# Side-chain changes in a nanobody directed at a ferredoxin-type protein

The target was a 2Fe-2S ferredoxin-type domain-containing protein from Acidobacteriota.

Target sequence: MNLTNLEDILEPFNRLIQINIQDETVSVPENNYLLRCLQFLKLEAISMGDFCWNGNCANCQVWVITDNGEKPVLSCRTRVQEGMKISRMSDTLKAIFIKPAP

Starting nanobody, numbered sequentially along the chain: QVQLVESGGGSVQAGGSLRLSCAASGYTISDHIMAWFRQAPGKGDERVAVIIAIAGSTNYADSVKGRFTISQDNAKNTVYLQMNSLKPEDTALYYCASKDTFRIRDGYANWGQGTQVTVSS

Predicted structure:
Amino acid sequence: MNLTNLEDILEPFNRLIQINIQDETVSVPENNYLLRCLQFLKLEAISMGDFCWNGNCANCQVWVITDNGEKPVLSCRTRVQEGMKISRMSDTLKAIFIKPAP
Amino acid sequence: QVQLVESGGGSVQAGGSLRLSCAASGYTISDHIMAWFRQAPGKGDERVAVIIAIAGSTNYADSVKGRFTISQDNAKNTVYLQMNSLKPEDTALYYCASKDTFRIRDGYANWGQGTQVTVSS
């Protein structure tokens, strides 16, 4: 399996924007689907992960906090927004982003 | 002036280890994507490891996974390649390159001259 080339998969961007994942603020590319932003943060794990990238599975599901409560979305089909707050992740994504606490 | 300078190459027996360094000057690596490439005799360039410096996110070629580790030291403005369990097929000129995270489609703009790694049986 070859190295993932971010320049082949990311939409053009001029800046990083801030989002929150379970109380951690992270910087991700603007103008991209959320799953690509997660790939930017965890390049190897997301690149090799069991994701369909077309909305047909739920392995990329996250829950976003909105004014009306928690809303499930597919990160492969959801555009990232400044200030987006992710409260929960699918089991597939949790395995990549959750580390044992010291 | 913008410059990348590799060091740490040399000769080692199979199974041995080497640590390569890539020191950057004239800019700060923290806003860049840094990569190690190698060129073996008679072969094209192979990107063996990449790090997105601002995210700390890494990726490796299948041929080196589990054996090579890319890392960074932002205080020294330096990227490292730890090479363990070296094989004769790892023999190559190793060089580092960088590209601006915000100009990702412009390609790698800065390249080092390279350091030779030779692994004998």

All structures and effects on binding described here came from computation rather than experiment.

1. The first mutant carried T101M in the binder's CDR3, where threonine had rested against target F13 and F40. With this change, the binder ended up with better predicted binding, and the mutant became the parent sequence. Methionine kept those contacts and also reached target L16, although binder R105 lost a hydrogen bond to the backbone of target L10. A longer, flexible, nonpolar side chain probably filled this hydrophobic patch more completely.

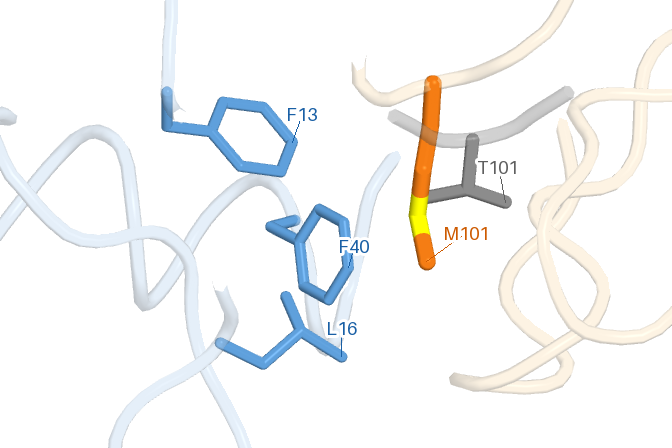
T101M beside target F13, L16 and F40, with the old side chain in gray, the new one in orange and target residues in blue. The close-ups each come from a single predicted structure, whose polar contacts are dashed; the description keeps to bonds found in a majority of the models.

2. N59E changed a CDR2 asparagine that lay against target L3 and L43 and hydrogen-bonded to T4. Under N59E, computed affinity went up, and the change was kept. Glutamate contacted target L3, T4, L43 and E44 and bonded to both the side chain and backbone of T4. Nearby, binder S57 exchanged packing against target L43 for hydrogen bonds to the L41 and L43 backbone. Glutamate's reach and hydrogen-bond-accepting carboxylate may have suited the target's N-terminal loop.

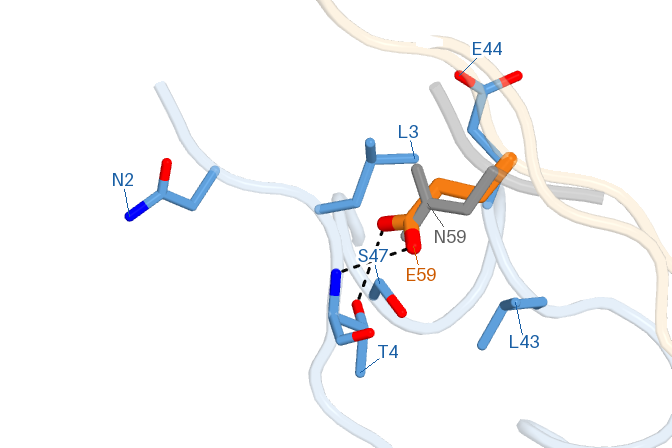
N59E with target L3, T4, L43 and E44.

3. D100N removed the charge from a CDR3 residue that had no lasting contact with the target. The variant was predicted to keep roughly the affinity of the parent sequence, which was retained. Asparagine found no partner either, suggesting that this charge mattered little.

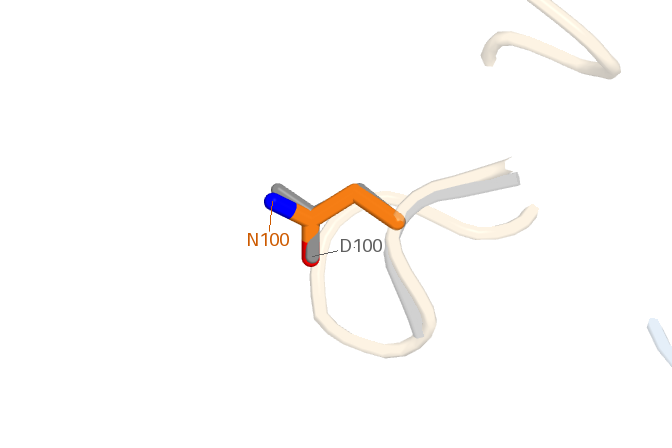
D100N, with no target residue near enough to be drawn.

4. I54V and A55Y were introduced together in CDR2, where isoleucine had touched target L16 and F40, and alanine target F40 and L41. Their modelled effect on binding was strongly negative, and neither was kept. The mutant could not be placed reliably on the target. Tyrosine may have been too bulky to replace a methyl group against the target helix, but the two changes were not separated.

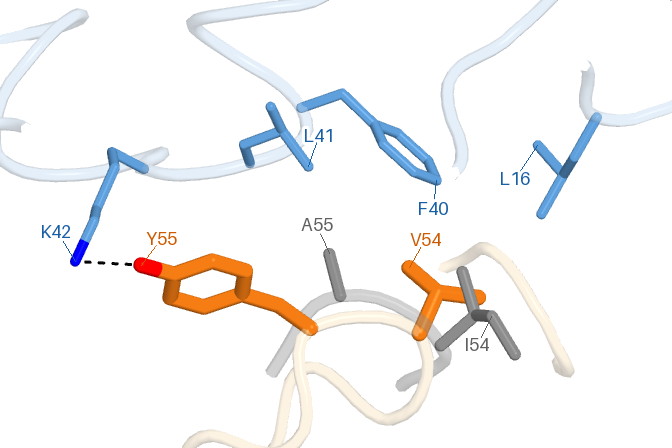
I54V and A55Y with target L16, F40, L41 and K42.

5. I54A cut back the same CDR2 isoleucine, which lay on target L16 and F40. The binder ended up binding better in the prediction, and I54A entered the parent sequence. Alanine only grazed those residues. Binder R105 gained a hydrogen bond to the backbone of target E7, while binder S57 traded its bonds to the target L41 and L43 backbone for contact with K42. A small residue may have let the neighbouring loops settle differently, though the contacts offered no clear explanation.

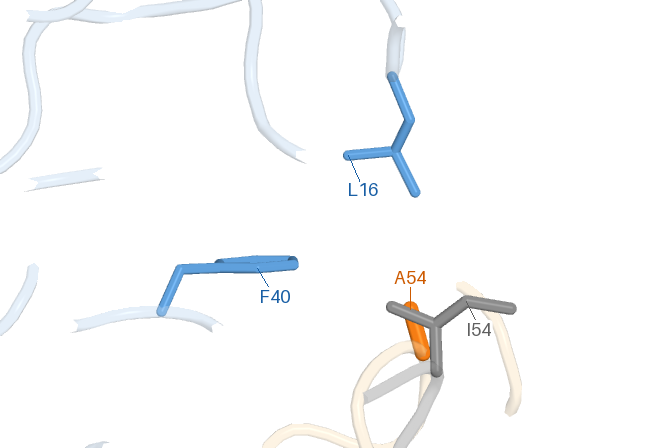
I54A with target L16 and F40.

6. E59N restored the original CDR2 asparagine in place of the glutamate that bonded to target T4 and touched L3, L43 and E44. Under this reversion, predicted affinity fell sharply, so E59 stayed. Asparagine still met target L43 and E44 but lost L3 and T4. Binder I33 and I104 also left target L6, and binder Y60 lost a backbone hydrogen bond to target E44. New contacts, including a salt bridge from binder R47 to target E7, apparently did not compensate, supporting a role for glutamate in anchoring the target's N-terminal loop.

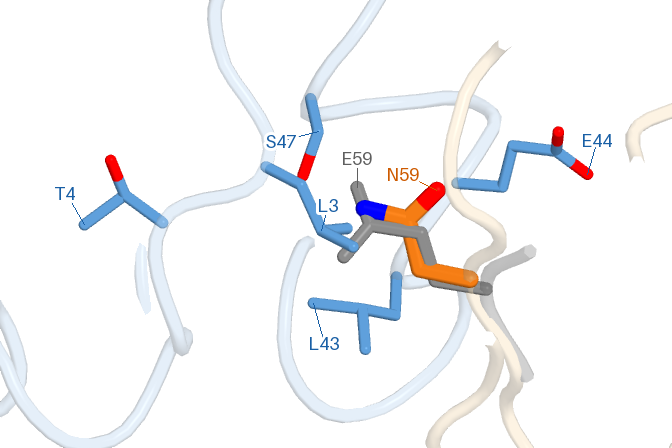
E59N with target L3, T4, L43 and E44.

7. D31N neutralised a CDR1 aspartate that made no persistent target contact. The variant was expected to have about the same affinity as the parent sequence and was not carried forward. Asparagine likewise stayed free of the target. Binder S57 regained its bonds to the target L41 and L43 backbone and left K42, so that rearrangement alone seemed to count for little.

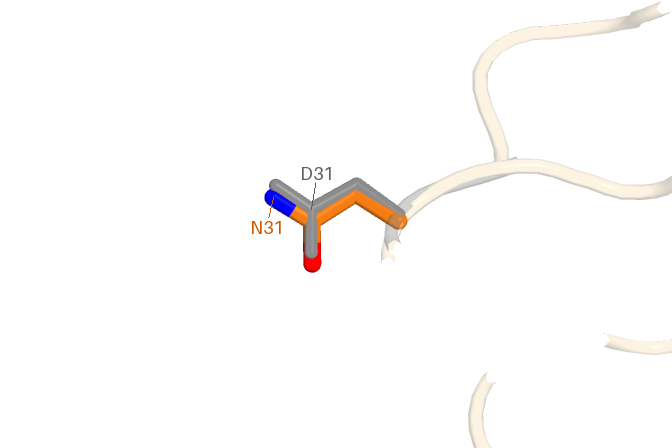
D31N, with no target residue within drawing range.

8. D100N was tried again, now alongside A54, with the CDR3 aspartate still lacking a stable target partner. Its computed effect on binding was neutral, and the parent sequence stood. Asparagine again formed no lasting contact, consistent with a side chain outside the interface.

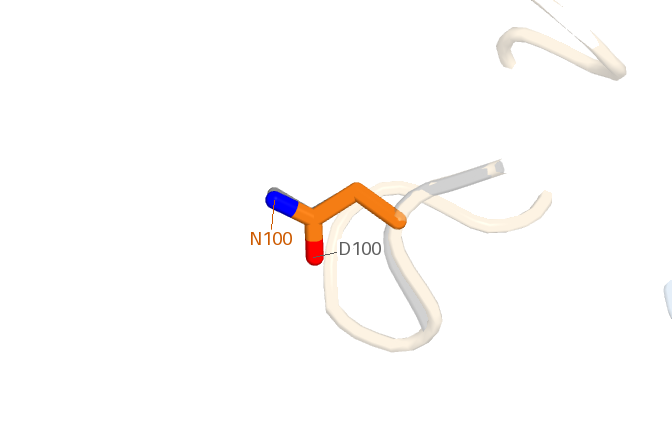
D100N in the A54 background, with no target residue close enough to show.

9. S30N altered another CDR1 residue that did not engage the target. With S30N, the binder ended up binding about as well as before in the model, and serine was retained. Asparagine made no steady contact. Binder S57 bonded more extensively to the target backbone and binder Y60 lost its bond to target E44, shifts that were presumably minor or offsetting.

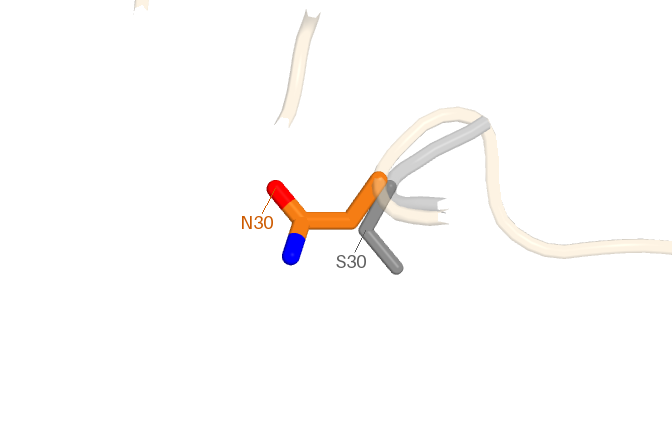
S30N, with no target residue near enough to appear.

10. S57N enlarged a CDR2 serine that hydrogen-bonded to the backbone of target F40 and sat against L41 and K42. Under S57N, predicted affinity dropped steeply, and the change was discarded. No dependable bound arrangement emerged. Serine's short side chain probably brought its hydroxyl close to the target main chain, in a space too tight for an amide.

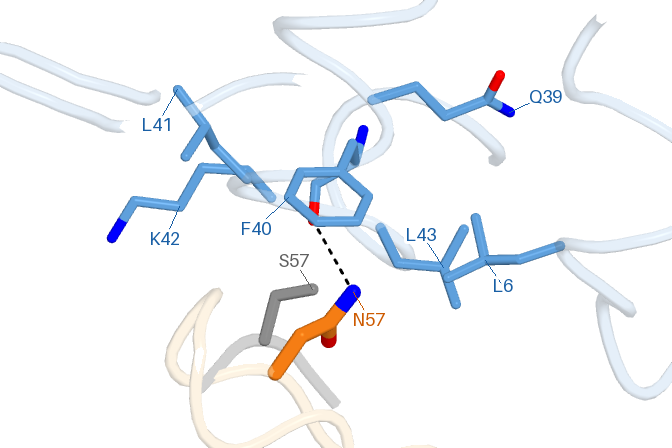
S57N with target F40, L41, K42 and L43.

11. V50L and I52Y enlarged two CDR2 residues at once. Valine had only brushed target L3 and L43, whereas isoleucine packed against target L6, F40 and L43. The variant was predicted to lose a great deal of affinity and was not kept. Its position on the target was too uncertain to assign contacts. Crowding of this hydrophobic surface was a plausible cause, but neither change could be blamed individually.

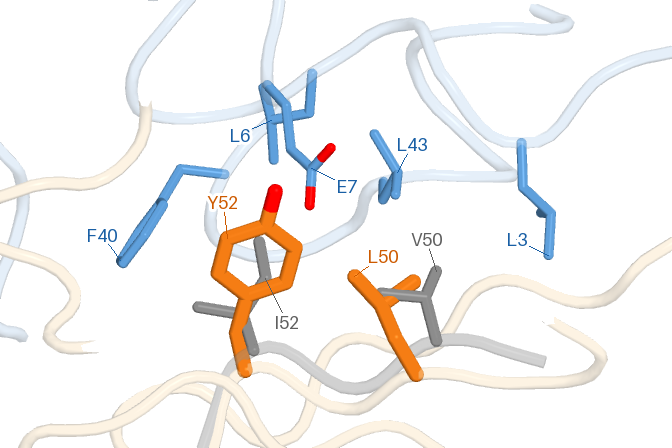
V50L and I52Y with target L3, L6, F40 and L43.

12. F102M replaced a CDR3 ring that lay along target F13, N14, R15 and L16, where a loop runs into a strand. The predicted effect on binding was negative, and F102 remained. Methionine held the three loop residues but lost target L16. A flexible chain probably covered this stretch less well than a broad, flat ring.

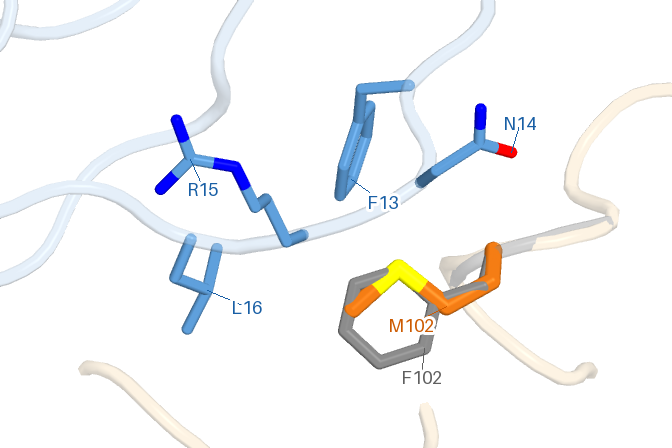
F102M with target F13, N14, R15 and L16.

13. S57V put a branched, nonpolar residue in place of the CDR2 serine that bonded to the target F40 backbone and touched L41 and K42. The binder ended up with far worse computed binding, and serine was kept. The complex could not be modelled with confidence. Valine has no hydroxyl, but polar asparagine had also fared badly, so small size probably mattered along with hydrogen bonding.

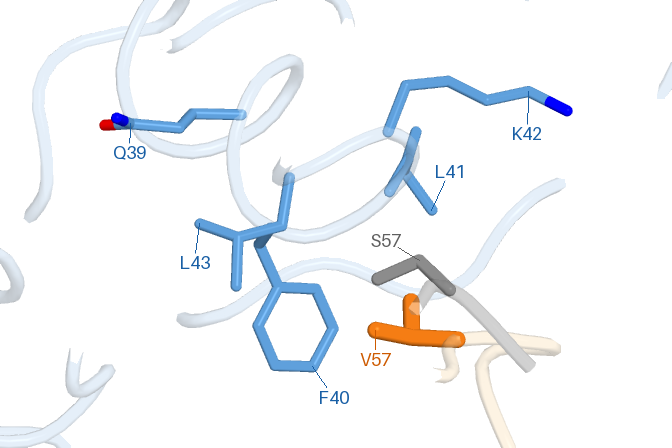
S57V with target F40, L41, K42 and L43.

14. K99R exchanged one positive residue for another in CDR3, where lysine formed a salt bridge with E7 on a target helix. Under K99R, modelled affinity went down sharply, and the parent sequence was unchanged. No trustworthy binding geometry was obtained. Charge alone was apparently insufficient, and arginine's wider guanidinium group may not have fitted where the lysine amine did.

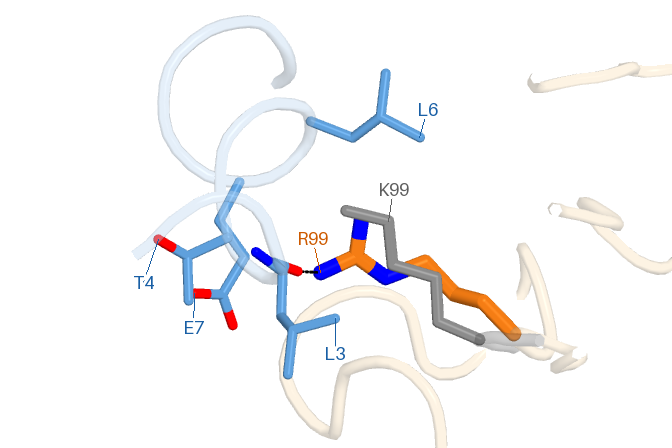
K99R with target L3, T4, L6 and E7.

15. F102L substituted an aliphatic side chain for the CDR3 phenylalanine spanning target F13 to L16. The variant was predicted to lose affinity and was set aside. Leucine touched only target F13 and N14, although binder S57 and R105 gained hydrogen bonds to the target backbone. As with methionine, hydrophobic character seemed unable to replace the ring's surface area.

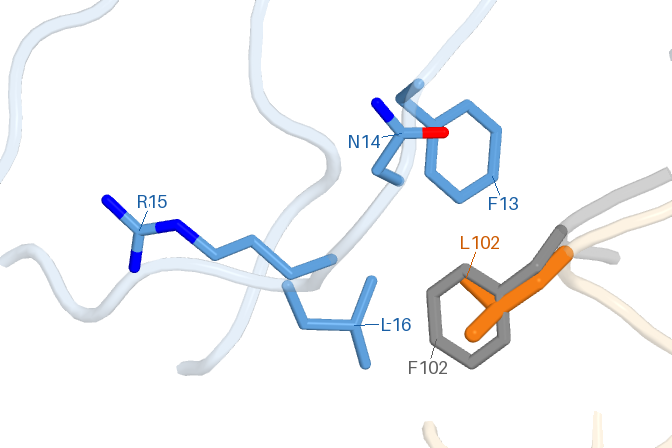
F102L with target F13, N14, R15 and L16.

16. I52L moved the branch point of the CDR2 side chain seated among target L6, F40 and L43. The computed effect on binding was negative, so isoleucine stayed. Leucine kept target L6 and F40 but lost L43. Binder S57 shifted its packing from target L41 to L43, and binder Y60 lost its backbone bond to target E44. Since leucine and isoleucine are isomers, shape was the likely cause.

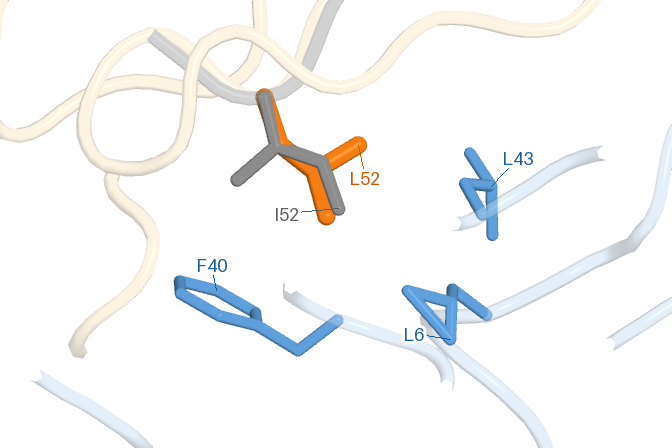
I52L with target L6, F40 and L43.

17. D100N and I104L were combined in CDR3, where aspartate had no stable contact and isoleucine lay against target L6 and E7. With this pair, the binder ended up with better predicted binding, and both changes joined the parent sequence. Leucine kept those contacts and added target L10, while asparagine remained unengaged and binder R105 lost contact with target P12. Because D100N alone had been neutral in the same background, the gain probably came from leucine fitting the nonpolar surface between target L6 and L10.

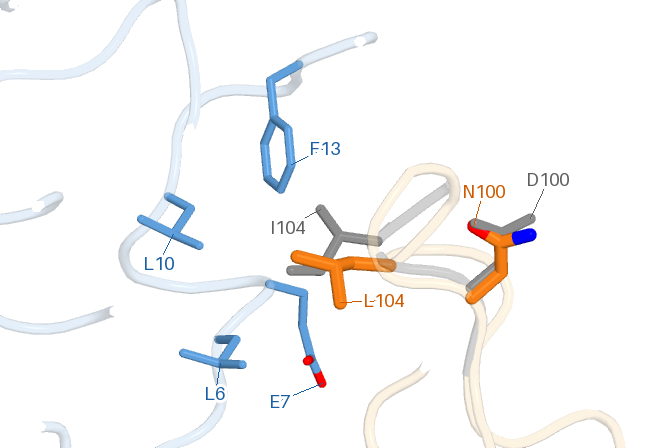
D100N and I104L with target L6, E7, L10 and F13.

18. M101Y placed an aromatic residue at the CDR3 position that contacted target F13, L16 and F40. Under M101Y, expected affinity fell greatly, and methionine was retained. Tyrosine touched the same residues, so the contacts did not explain the loss. Its rigid ring or polar hydroxyl may have been poorly accommodated in a patch that also favored methionine over threonine.

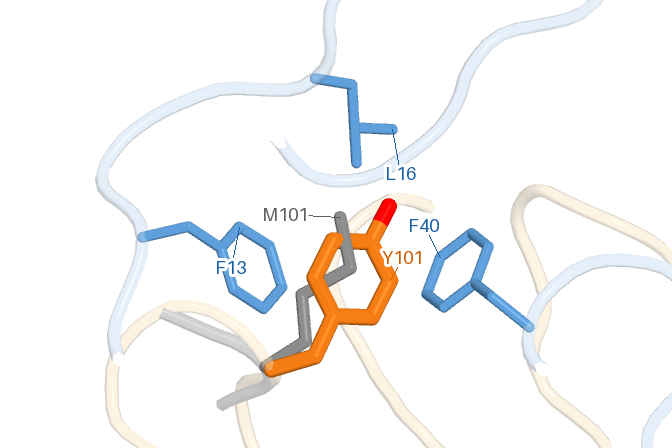
M101Y with target F13, L16 and F40.

19. F102T introduced a small polar residue in place of the CDR3 phenylalanine, which now touched target F13, N14 and R15. The variant was computed to lose affinity and was not adopted. Threonine reached only target F13 and N14. Like methionine and leucine, it covered less of the target than the ring had, the likely reason that all three fell short.

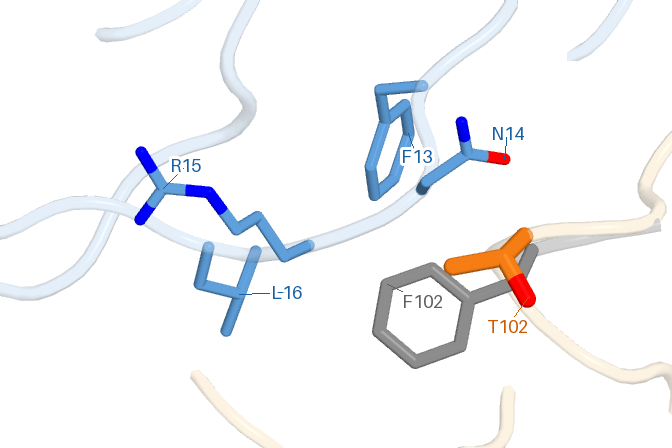
F102T with target F13, N14, R15 and L16.

The best design overall was mutant 17, which carried I54A, N59E, D100N, T101M and I104L. It was predicted to bind far better than the starting nanobody, and its interface was modelled with confidence.

Final sequence: QVQLVESGGGSVQAGGSLRLSCAASGYTISDHIMAWFRQAPGKGDERVAVIIAAAGSTEYADSVKGRFTISQDNAKNTVYLQMNSLKPEDTALYYCASKNMFRLRDGYANWGQGTQVTVSS

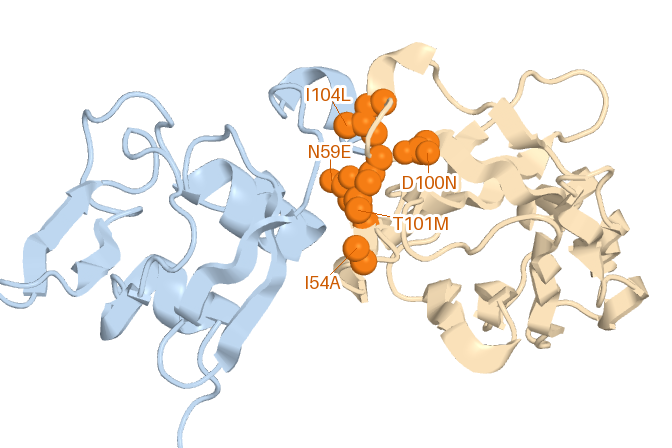
The whole final complex, with the target in pale blue, the binder in pale orange and side chains that differ from the start as orange spheres.

The predictions favored a binder whose CDR2 and CDR3 covered the target's hydrophobic surface with closely fitted nonpolar side chains. That meant isoleucine at binder position 52 against target L6, F40 and L43, flexible methionine at 101 against target F13, L16 and F40, and probably leucine at 104 against target L6 and L10. Position 102 did best with a phenylalanine ring along the target loop from F13 to R15, whereas position 54 did better with alanine than with isoleucine.

Around this surface, they favored specific polar partners: glutamate at binder position 59 for target T4, a small serine at 57 for the target backbone from F40 to L43, and lysine at 99 for target E7. Binder T58 and K65 held target E44, and binder R47 met target L3 and N5, although these positions were never varied. Asparagine at binder positions 30, 31 or 100 made little difference by itself.

The changes to avoid, on these predictions, were replacing the ring of binder F102, reverting E59, and adding bulk at close contacts, as in S57N, S57V, M101Y and the paired changes that included A55Y or I52Y. Even the conservative K99R and I52L lowered predicted affinity, suggesting that this target required a matching shape as well as matching charge or hydrophobicity.